# Single-residue changes in a minibinder against an EfeO-type cupredoxin-like domain

The target was an EfeO-type cupredoxin-like domain-containing protein from Candidatus Daviesbacteria.

Target sequence: MLMSKPAQPEQAQIQATQTPAPTATAEPTVREFTVVGTPFKFEPAEIKVKLGEKVKITFKNELGMHNLTIKDLNVATKNLQKDEQETVEFTADKVGSFEYNCSVPTHTEKGMIGTFVVE

Starting minibinder sequence: QRRSAREHEREIERLRRLTIRISRALDRIQRARRRGDRRGQRRARIALMRAYRELLEVISEDEVREFLRNNFSRAQRRLFEREKREYEREYGR

In silico complex, binder last:
Amino acid sequence: MLMSKPAQPEQAQIQATQTPAPTATAEPTVREFTVVGTPFKFEPAEIKVKLGEKVKITFKNELGMHNLTIKDLNVATKNLQKDEQETVEFTADKVGSFEYNCSVPTHTEKGMIGTFVVE
Amino acid sequence: QRRSAREHEREIERLRRLTIRISRALDRIQRARRRGDRRGQRRARIALMRAYRELLEVISEDEVREFLRNNFSRAQRRLFEREKREYEREYGR
Repeated sequence: MLMSKPAQPEQAQIQATQTPAPTATAEPTVREFTVVGTPFKFEPAEIKVKLGEKVKITFKNELGMHNLTIKDLNVATKNLQKDEQETVEFTADKVGSFEYNCSVPTHTEKGMIGTFVVE
Repeated sequence: QRRSAREHEREIERLRRLTIRISRALDRIQRARRRGDRRGQRRARIALMRAYRELLEVISEDEVREFLRNNFSRAQRRLFEREKREYEREYGR
């Protein structure tokens, strides 16, 4: 009676993947925000990110004429009209608290201000 | 005498609401014009001029041009002036 249960070699094949996938280089975290403008307000009025993060802010102007300006970081949208939007991109490369405001005359004085924090 | 911070904030809120009301009245006027809805346009013109009169309780007439420039597009400002002239023609002065 020739019943060889094949003691098959458990595994004849070695599937060791030897190629280390190059670990993606440390890409900066991308943070995306939407800021809504209405007469004399930003919503949100505060944004927090970490040092080194890439930041994308889409300013959506719902009503009135407004811009979003972060003077100390040299970031600004154009003056936008009702229902227009613009995205600005920058790297958060300085720790601190920075004001964003609408630079249309009188709007900052009426409270159109927010705080951009890099920690 | 200086006004309190709260009184100043209430004035700014009033200006915000008036800016919104003027913008909405201008939108209503444009929509009514596109539809040929003369009655609707007249109603929106009246609402616009009410908001304008309330604005004059907060800022002077001399300041209106600057306010309009800082808060409305050129097209909106032209429409405002046209509708103001039509209101004055229809209701005197």

Every structure and binding effect described here was computed, not measured.

## Step 1: D to R at position 62

With D to R at position 62 in place, the binder was predicted to bind about as well as the starting design. This position lay in helix 3, and neither aspartate nor arginine made a lasting contact with the target, which probably explains why a full charge reversal mattered so little. The starting design remained the parent sequence, the best design so far and the basis for the next change.

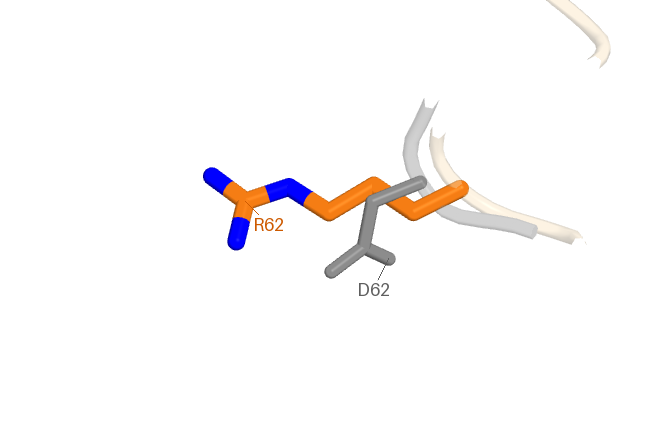
D to R at binder position 62, with the old side chain in gray and the new one in orange; target residues, blue in close-ups, are too distant to appear here. The close-ups each come from a single predicted structure, whose polar contacts are dashed; a bond that most other predictions lack is treated as absent in the text.

## Step 2: I to L at position 12

The variant with I to L at position 12 was expected to bind far less strongly than the parent sequence. I12, in helix 1, had rested against target K110, whose long aliphatic stem can serve as a hydrophobic surface. With leucine, the binder could not be placed reliably on the target. Since the two residues are isomers, the position may have been sensitive to side-chain shape, but there were no new contacts to check that against. I12 was kept.

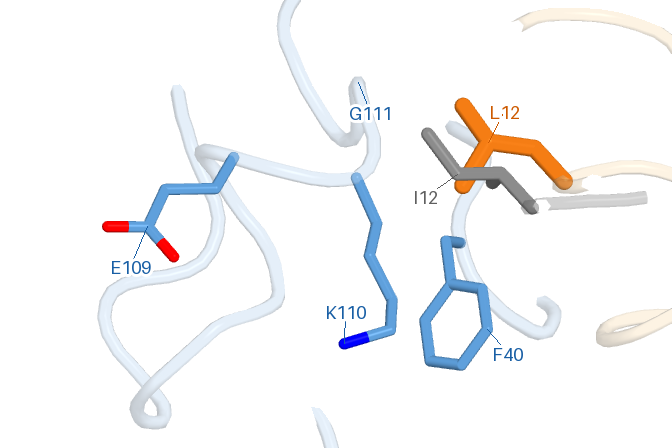
I to L at binder position 12, with target F40, E109, K110 and G111.

## Step 3: F to S at position 72

Changing F to S at position 72 gave a binder predicted to engage the target far less strongly than the parent sequence did. F72 sat in the loop after helix 3 and only grazed target M65 and Q81, yet the serine variant had no trustworthy binding mode. Such light contacts did not explain so large a loss. Possibly the loop needed a bulky nonpolar residue to hold its shape. The change was dropped.

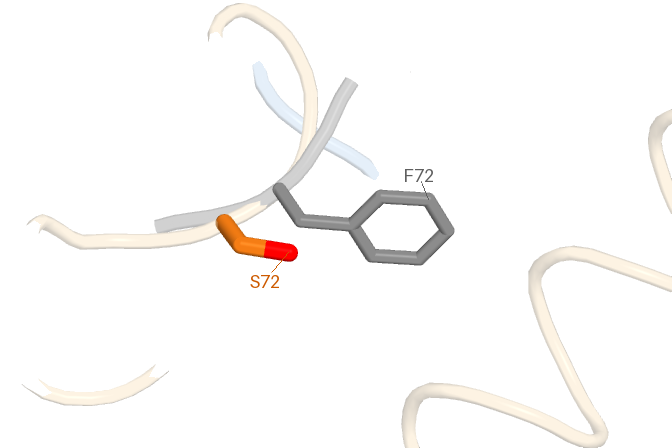
F to S at binder position 72, with no target residue near enough to be shown.

## Step 4: N to E at position 70

In the variant with N to E at position 70, the binder's modelled hold on the target was weaker. N70, in helix 3, had lain against target V104 and P105, hydrogen-bonded to the P105 backbone, and used its own backbone to bond with target H107. Glutamate kept the V104 contact and found a hydrogen bond to target T106, but gave up the rest. The new bond apparently did not repay the loss of the fit around P105, and N70 stayed.

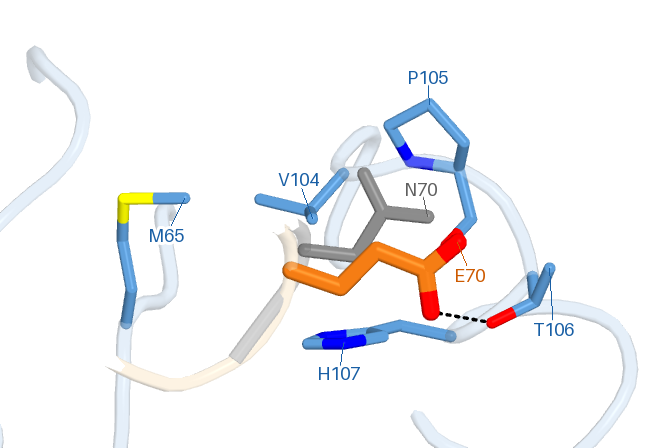
N to E at binder position 70, beside target M65 and V104 through H107.

## Step 5: I to F at position 20

With I to F at position 20, the binder was predicted to bind far worse than the parent sequence. I20, in helix 1, had nestled against target P39 and L63, a nonpolar pair well suited to a compact aliphatic side chain. No dependable complex emerged for phenylalanine. The ring preserved hydrophobicity, so its size or shape was the likelier problem. Isoleucine was retained.

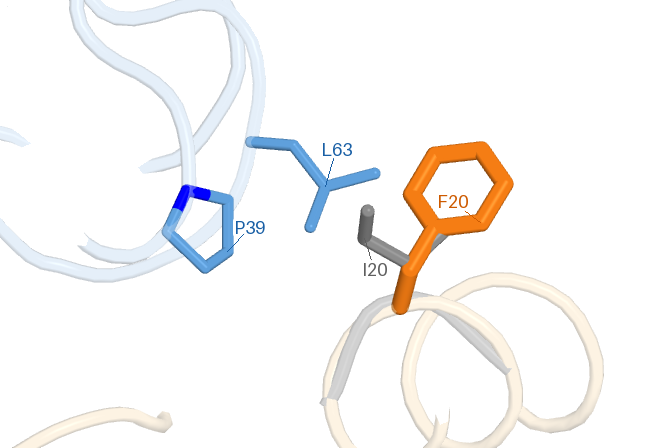
I to F at binder position 20, with the variant superimposed on the earlier design's pose beside target P39 and L63.

## Step 6: I to E at position 20

The variant with I to E at position 20 was expected to bind far less strongly than the parent sequence. Its placement on the target was again uncertain. In the old arrangement, a carboxylate would have faced target P39 and L63, whose side chains could not compensate it for losing water. Together with the phenylalanine result, this suggested that the site needed both nonpolar character and a close steric fit. I20 remained.

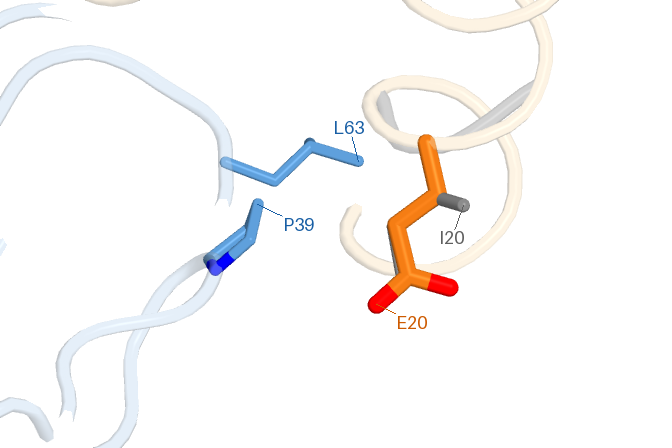
I to E at binder position 20, overlaid on the earlier design's pose, with target P39 and L63.

## Step 7: N to A at position 71

The binder carrying N to A at position 71 was computed to engage the target far less strongly than the parent sequence did. N71, in helix 3, had formed a hydrogen bond with target H107. Alanine has no side-chain donor or acceptor, and the variant settled into no convincing orientation. That bond may therefore have helped to fix helix 3 against the target. The change was not carried forward.

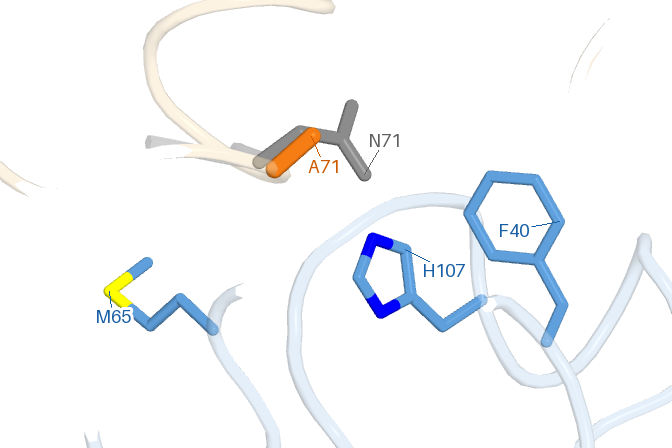
N to A at binder position 71, near target F40, M65 and H107.

## Step 8: D to E at position 27

With D to E at position 27, the binder's predicted hold on the target was weaker. D27, in helix 1, had made a salt bridge with target K82. Glutamate preserved the bridge and also leaned against the lysine, so the contacts did not account for the loss. A longer side chain may have cost more to immobilize in this setting, though that was only a guess. The parent sequence kept D27.

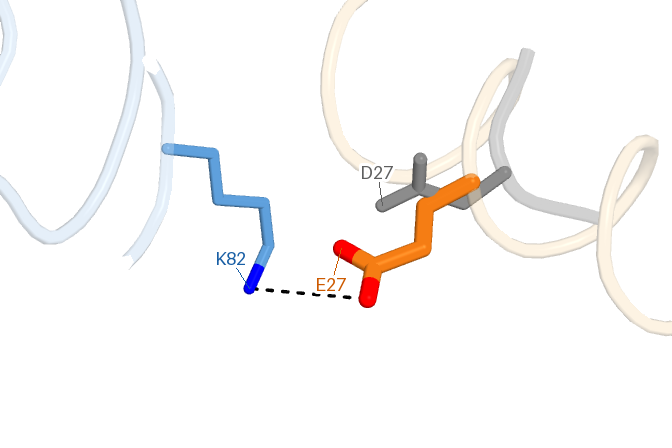
D to E at binder position 27, next to target K82.

## Step 9: N to M at position 70

With N to M at position 70 in place, the binder was predicted to bind worse than the parent sequence. Methionine still covered target V104 and P105, and the backbone bond to target H107 survived. What disappeared was the hydrogen bond to the P105 backbone. As with glutamate, a longer side chain without an amide seemed a poorer match for this target loop, and asparagine stayed.

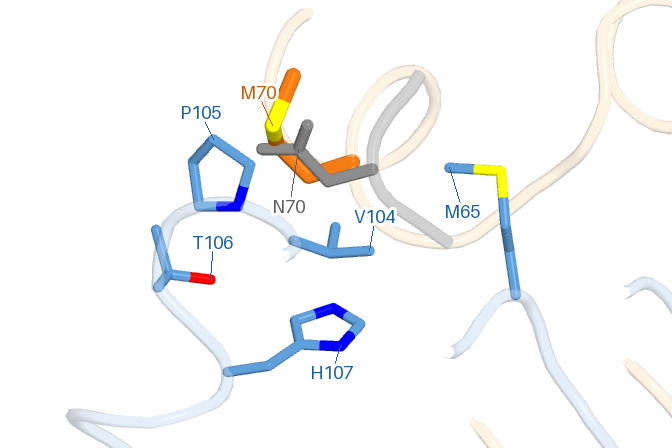
N to M at binder position 70, with target M65, V104, P105, T106 and H107.

## Step 10: S to L at position 23

The variant with S to L at position 23 was expected to bind more strongly, and it became the parent sequence. S23, one turn along helix 1 from I20, had touched only target L63. Leucine reached both L63 and G64, plausibly extending the nonpolar face of the helix over a patch that serine had covered poorly.

Other contacts shifted too. Binder T19 gained target F40, while binder D27 lost its salt bridge to target K82, binder N70 left target V104, and binder S73 left target Q81. The improved packing along helix 1 apparently outweighed these losses.

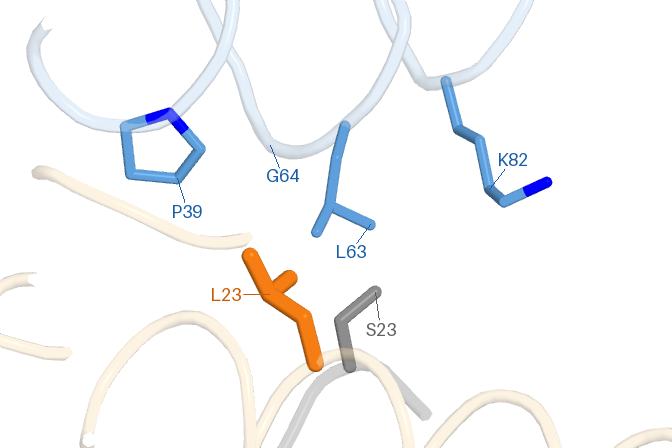
S to L at binder position 23, among target P39, L63, G64 and K82.

## Step 11: T to V at position 19

Changing T to V at position 19 gave a binder modelled to engage the target about as strongly as the parent sequence did. Both residues lay against target P39 and F40 from helix 1. Valine has nearly the shape of threonine, with a methyl replacing the hydroxyl, so this contact probably depended more on shape than on polarity. With no clear gain, T19 was kept.

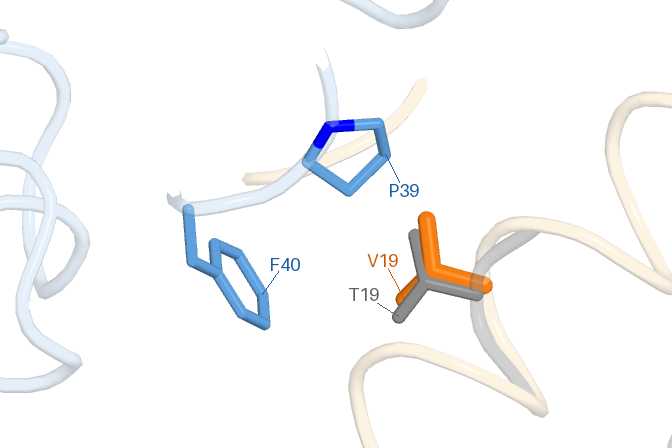
T to V at binder position 19, beside target P39 and F40.

## Step 12: N to L at position 70

In the variant with N to L at position 70, the binder's computed hold on the target was weaker. In the current parent sequence, N70 touched target P105 and made its backbone bond to target H107. Leucine kept both and added target V104, so the contacts offered no explanation. Asparagine's bond to the P105 backbone was no longer evident before this change, which meant that losing it could not explain all the results at this position. A small polar amide may simply have suited the local geometry best, and N70 remained.

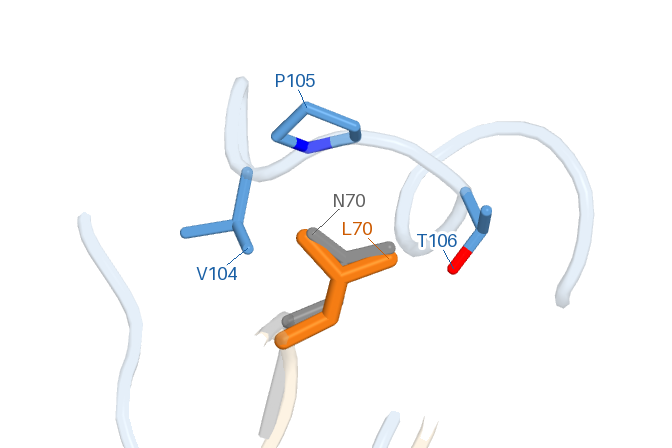
N to L at binder position 70, with target V104, P105 and T106.

## Step 13: Q to E at position 76

With Q to E at position 76 in place, the binder was predicted to bind better, and the change joined L23 in the parent sequence. Q76, in helix 4, had brushed target Q81, whereas glutamate made similarly faint contact with target K82. Elsewhere, binder D27 recovered its salt bridge to K82 and binder S73 returned to Q81. Extra negative charge near the lysine may have drawn this edge of the interface together, although E76 formed no salt bridge itself.

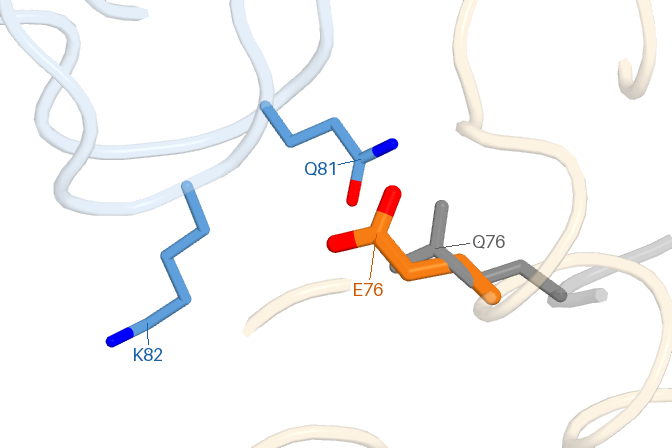
Q to E at binder position 76, near target Q81 and K82.

## Step 14: R to N at position 16

The variant with R to N at position 16 was expected to bind far less strongly than the parent sequence. R16, in helix 1, had stretched across target P39 and F40. Asparagine retained F40 and touched target K110, but lost P39. The disturbance spread, with binder T19, I20 and N71 losing target P39, L63 and F40, respectively. Arginine's long stem and flat guanidinium probably supplied a packing surface that helped seat the whole helix. R16 was retained.

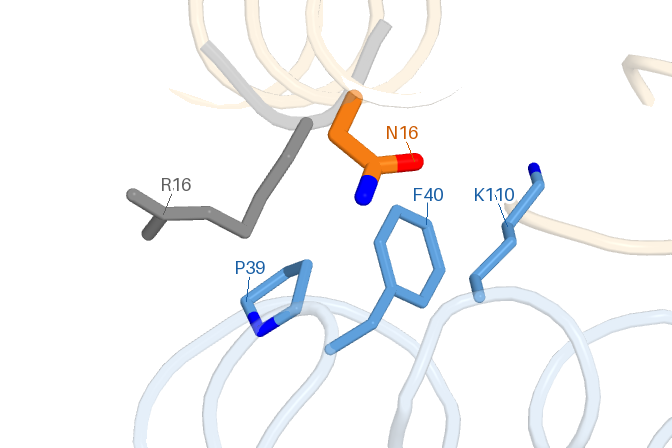
R to N at binder position 16, with target P39, F40 and K110.

## Step 15: I to D at position 12

The binder with I to D at position 12 was predicted to engage the target far less strongly than the parent sequence did. Aspartate still touched target K110, as isoleucine had, but formed no salt bridge despite the opposite charges. The contacts alone did not explain the drop. Since leucine had also fared badly, the position seemed to need isoleucine's particular combination of hydrophobicity and beta branching. The change was discarded.

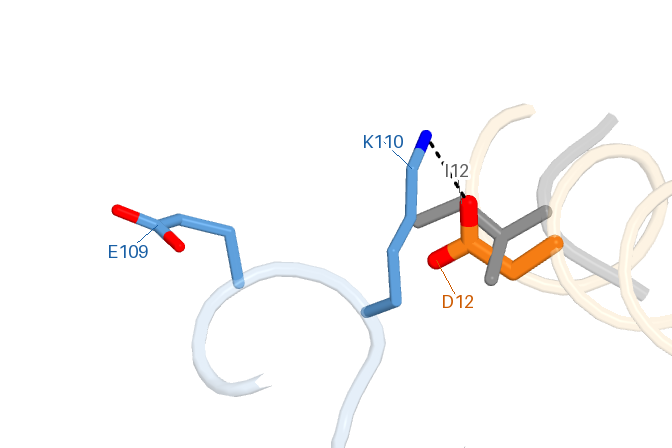
I to D at binder position 12, beside target E109 and K110.

## Step 16: D to E at position 27

With D to E at position 27, now alongside L23 and E76, the binder's modelled hold on the target was essentially unchanged. Both acids rested against target K82 and formed a salt bridge with it. The same change had been unfavorable in step 8, so any cost of the longer side chain seemed to depend on the surrounding sequence. It helped in neither setting, and D27 stayed.

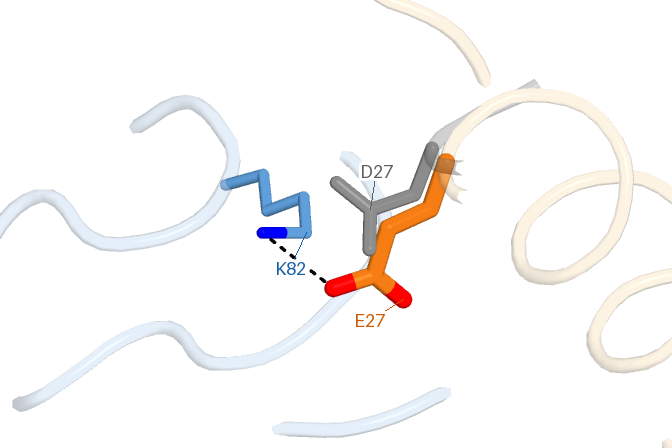
D to E at binder position 27, shown with target K82.

## Step 17: F to M at position 72

With F to M at position 72 in place, the binder was predicted to bind better, and this variant became the parent sequence. Methionine, like phenylalanine, only skimmed target M65, so direct contact did not explain the gain. Binder N70 regained target V104, while binder L23 lost target G64 and binder N71 lost target F40. A flexible nonpolar side chain may have let the loop settle differently while still providing the bulk that serine lacked.

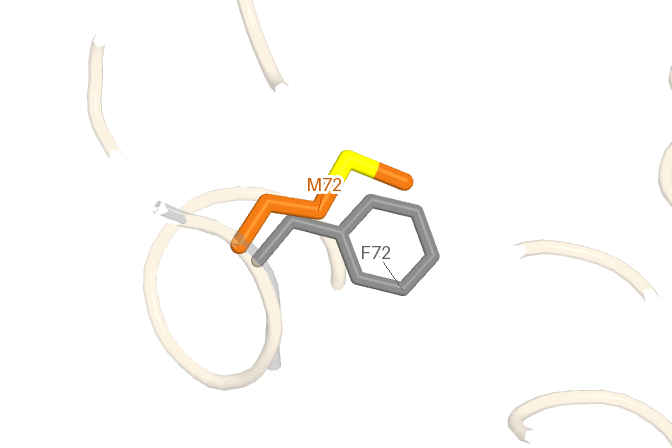
F to M at binder position 72, with no target residue within drawing distance.

## Step 18: M to L at position 72

The variant with M to L at position 72 was expected to bind about as strongly as the parent sequence. Leucine made the same glancing contact with target M65. Binder L23 recovered target G64 and binder N70 lost target V104, apparently an even trade. The loop thus seemed to accept either sizeable aliphatic residue, and M72 was kept.

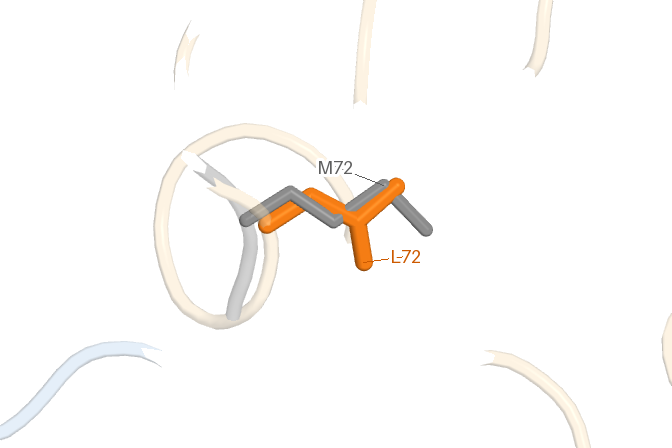
M to L at binder position 72, with no target residue close enough to appear.

## The final design and what the target favors

The best design carried S to L at position 23, Q to E at position 76 and F to M at position 72. It was predicted to bind far better than the starting design, and its interface was modelled with confidence.

Final sequence: QRRSAREHEREIERLRRLTIRILRALDRIQRARRRGDRRGQRRARIALMRAYRELLEVISEDEVREFLRNNMSRAERRLFEREKREYEREYGR

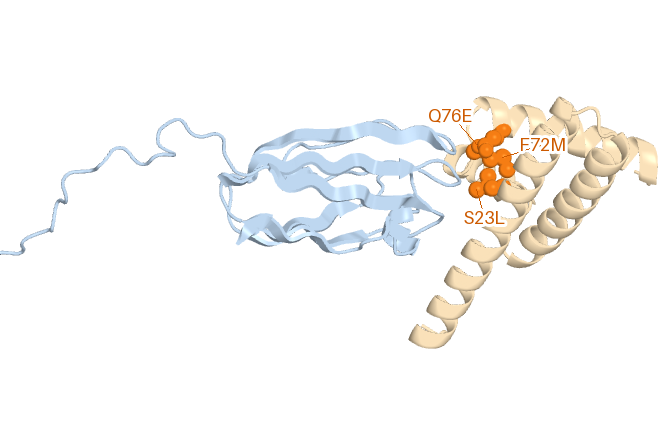
The whole final complex, with the target in pale blue, the binder in pale orange and the side chains that differ from the start as orange spheres.

The predictions favored a closely fitted helix 1 lying across target P39, F40 and L63. On the binder, that meant a long arginine at 16, threonine or valine at 19, a compact isoleucine at 20 and leucine at 23. Binder R24 also met target L63 in the final complex, though it was never varied. Binder I12 against target K110 was especially sensitive, tolerating neither leucine nor aspartate.

Against target V104 through H107, the predictions favored small polar amides at binder positions 70 and 71, followed by methionine or leucine at 72, with binder S73 resting on target Q81. Near target K82 they favored acidic binder residues, with aspartate at 27 and glutamate at 76.

The changes to avoid, by these predictions, were an aromatic ring or an acid at binder position 20, a short side chain at 16, longer replacements for N70, and very small residues at 71 or 72. Added contacts alone were a poor guide, since leucine at 70 touched more of the target than the asparagine it replaced and was still predicted to bind less well.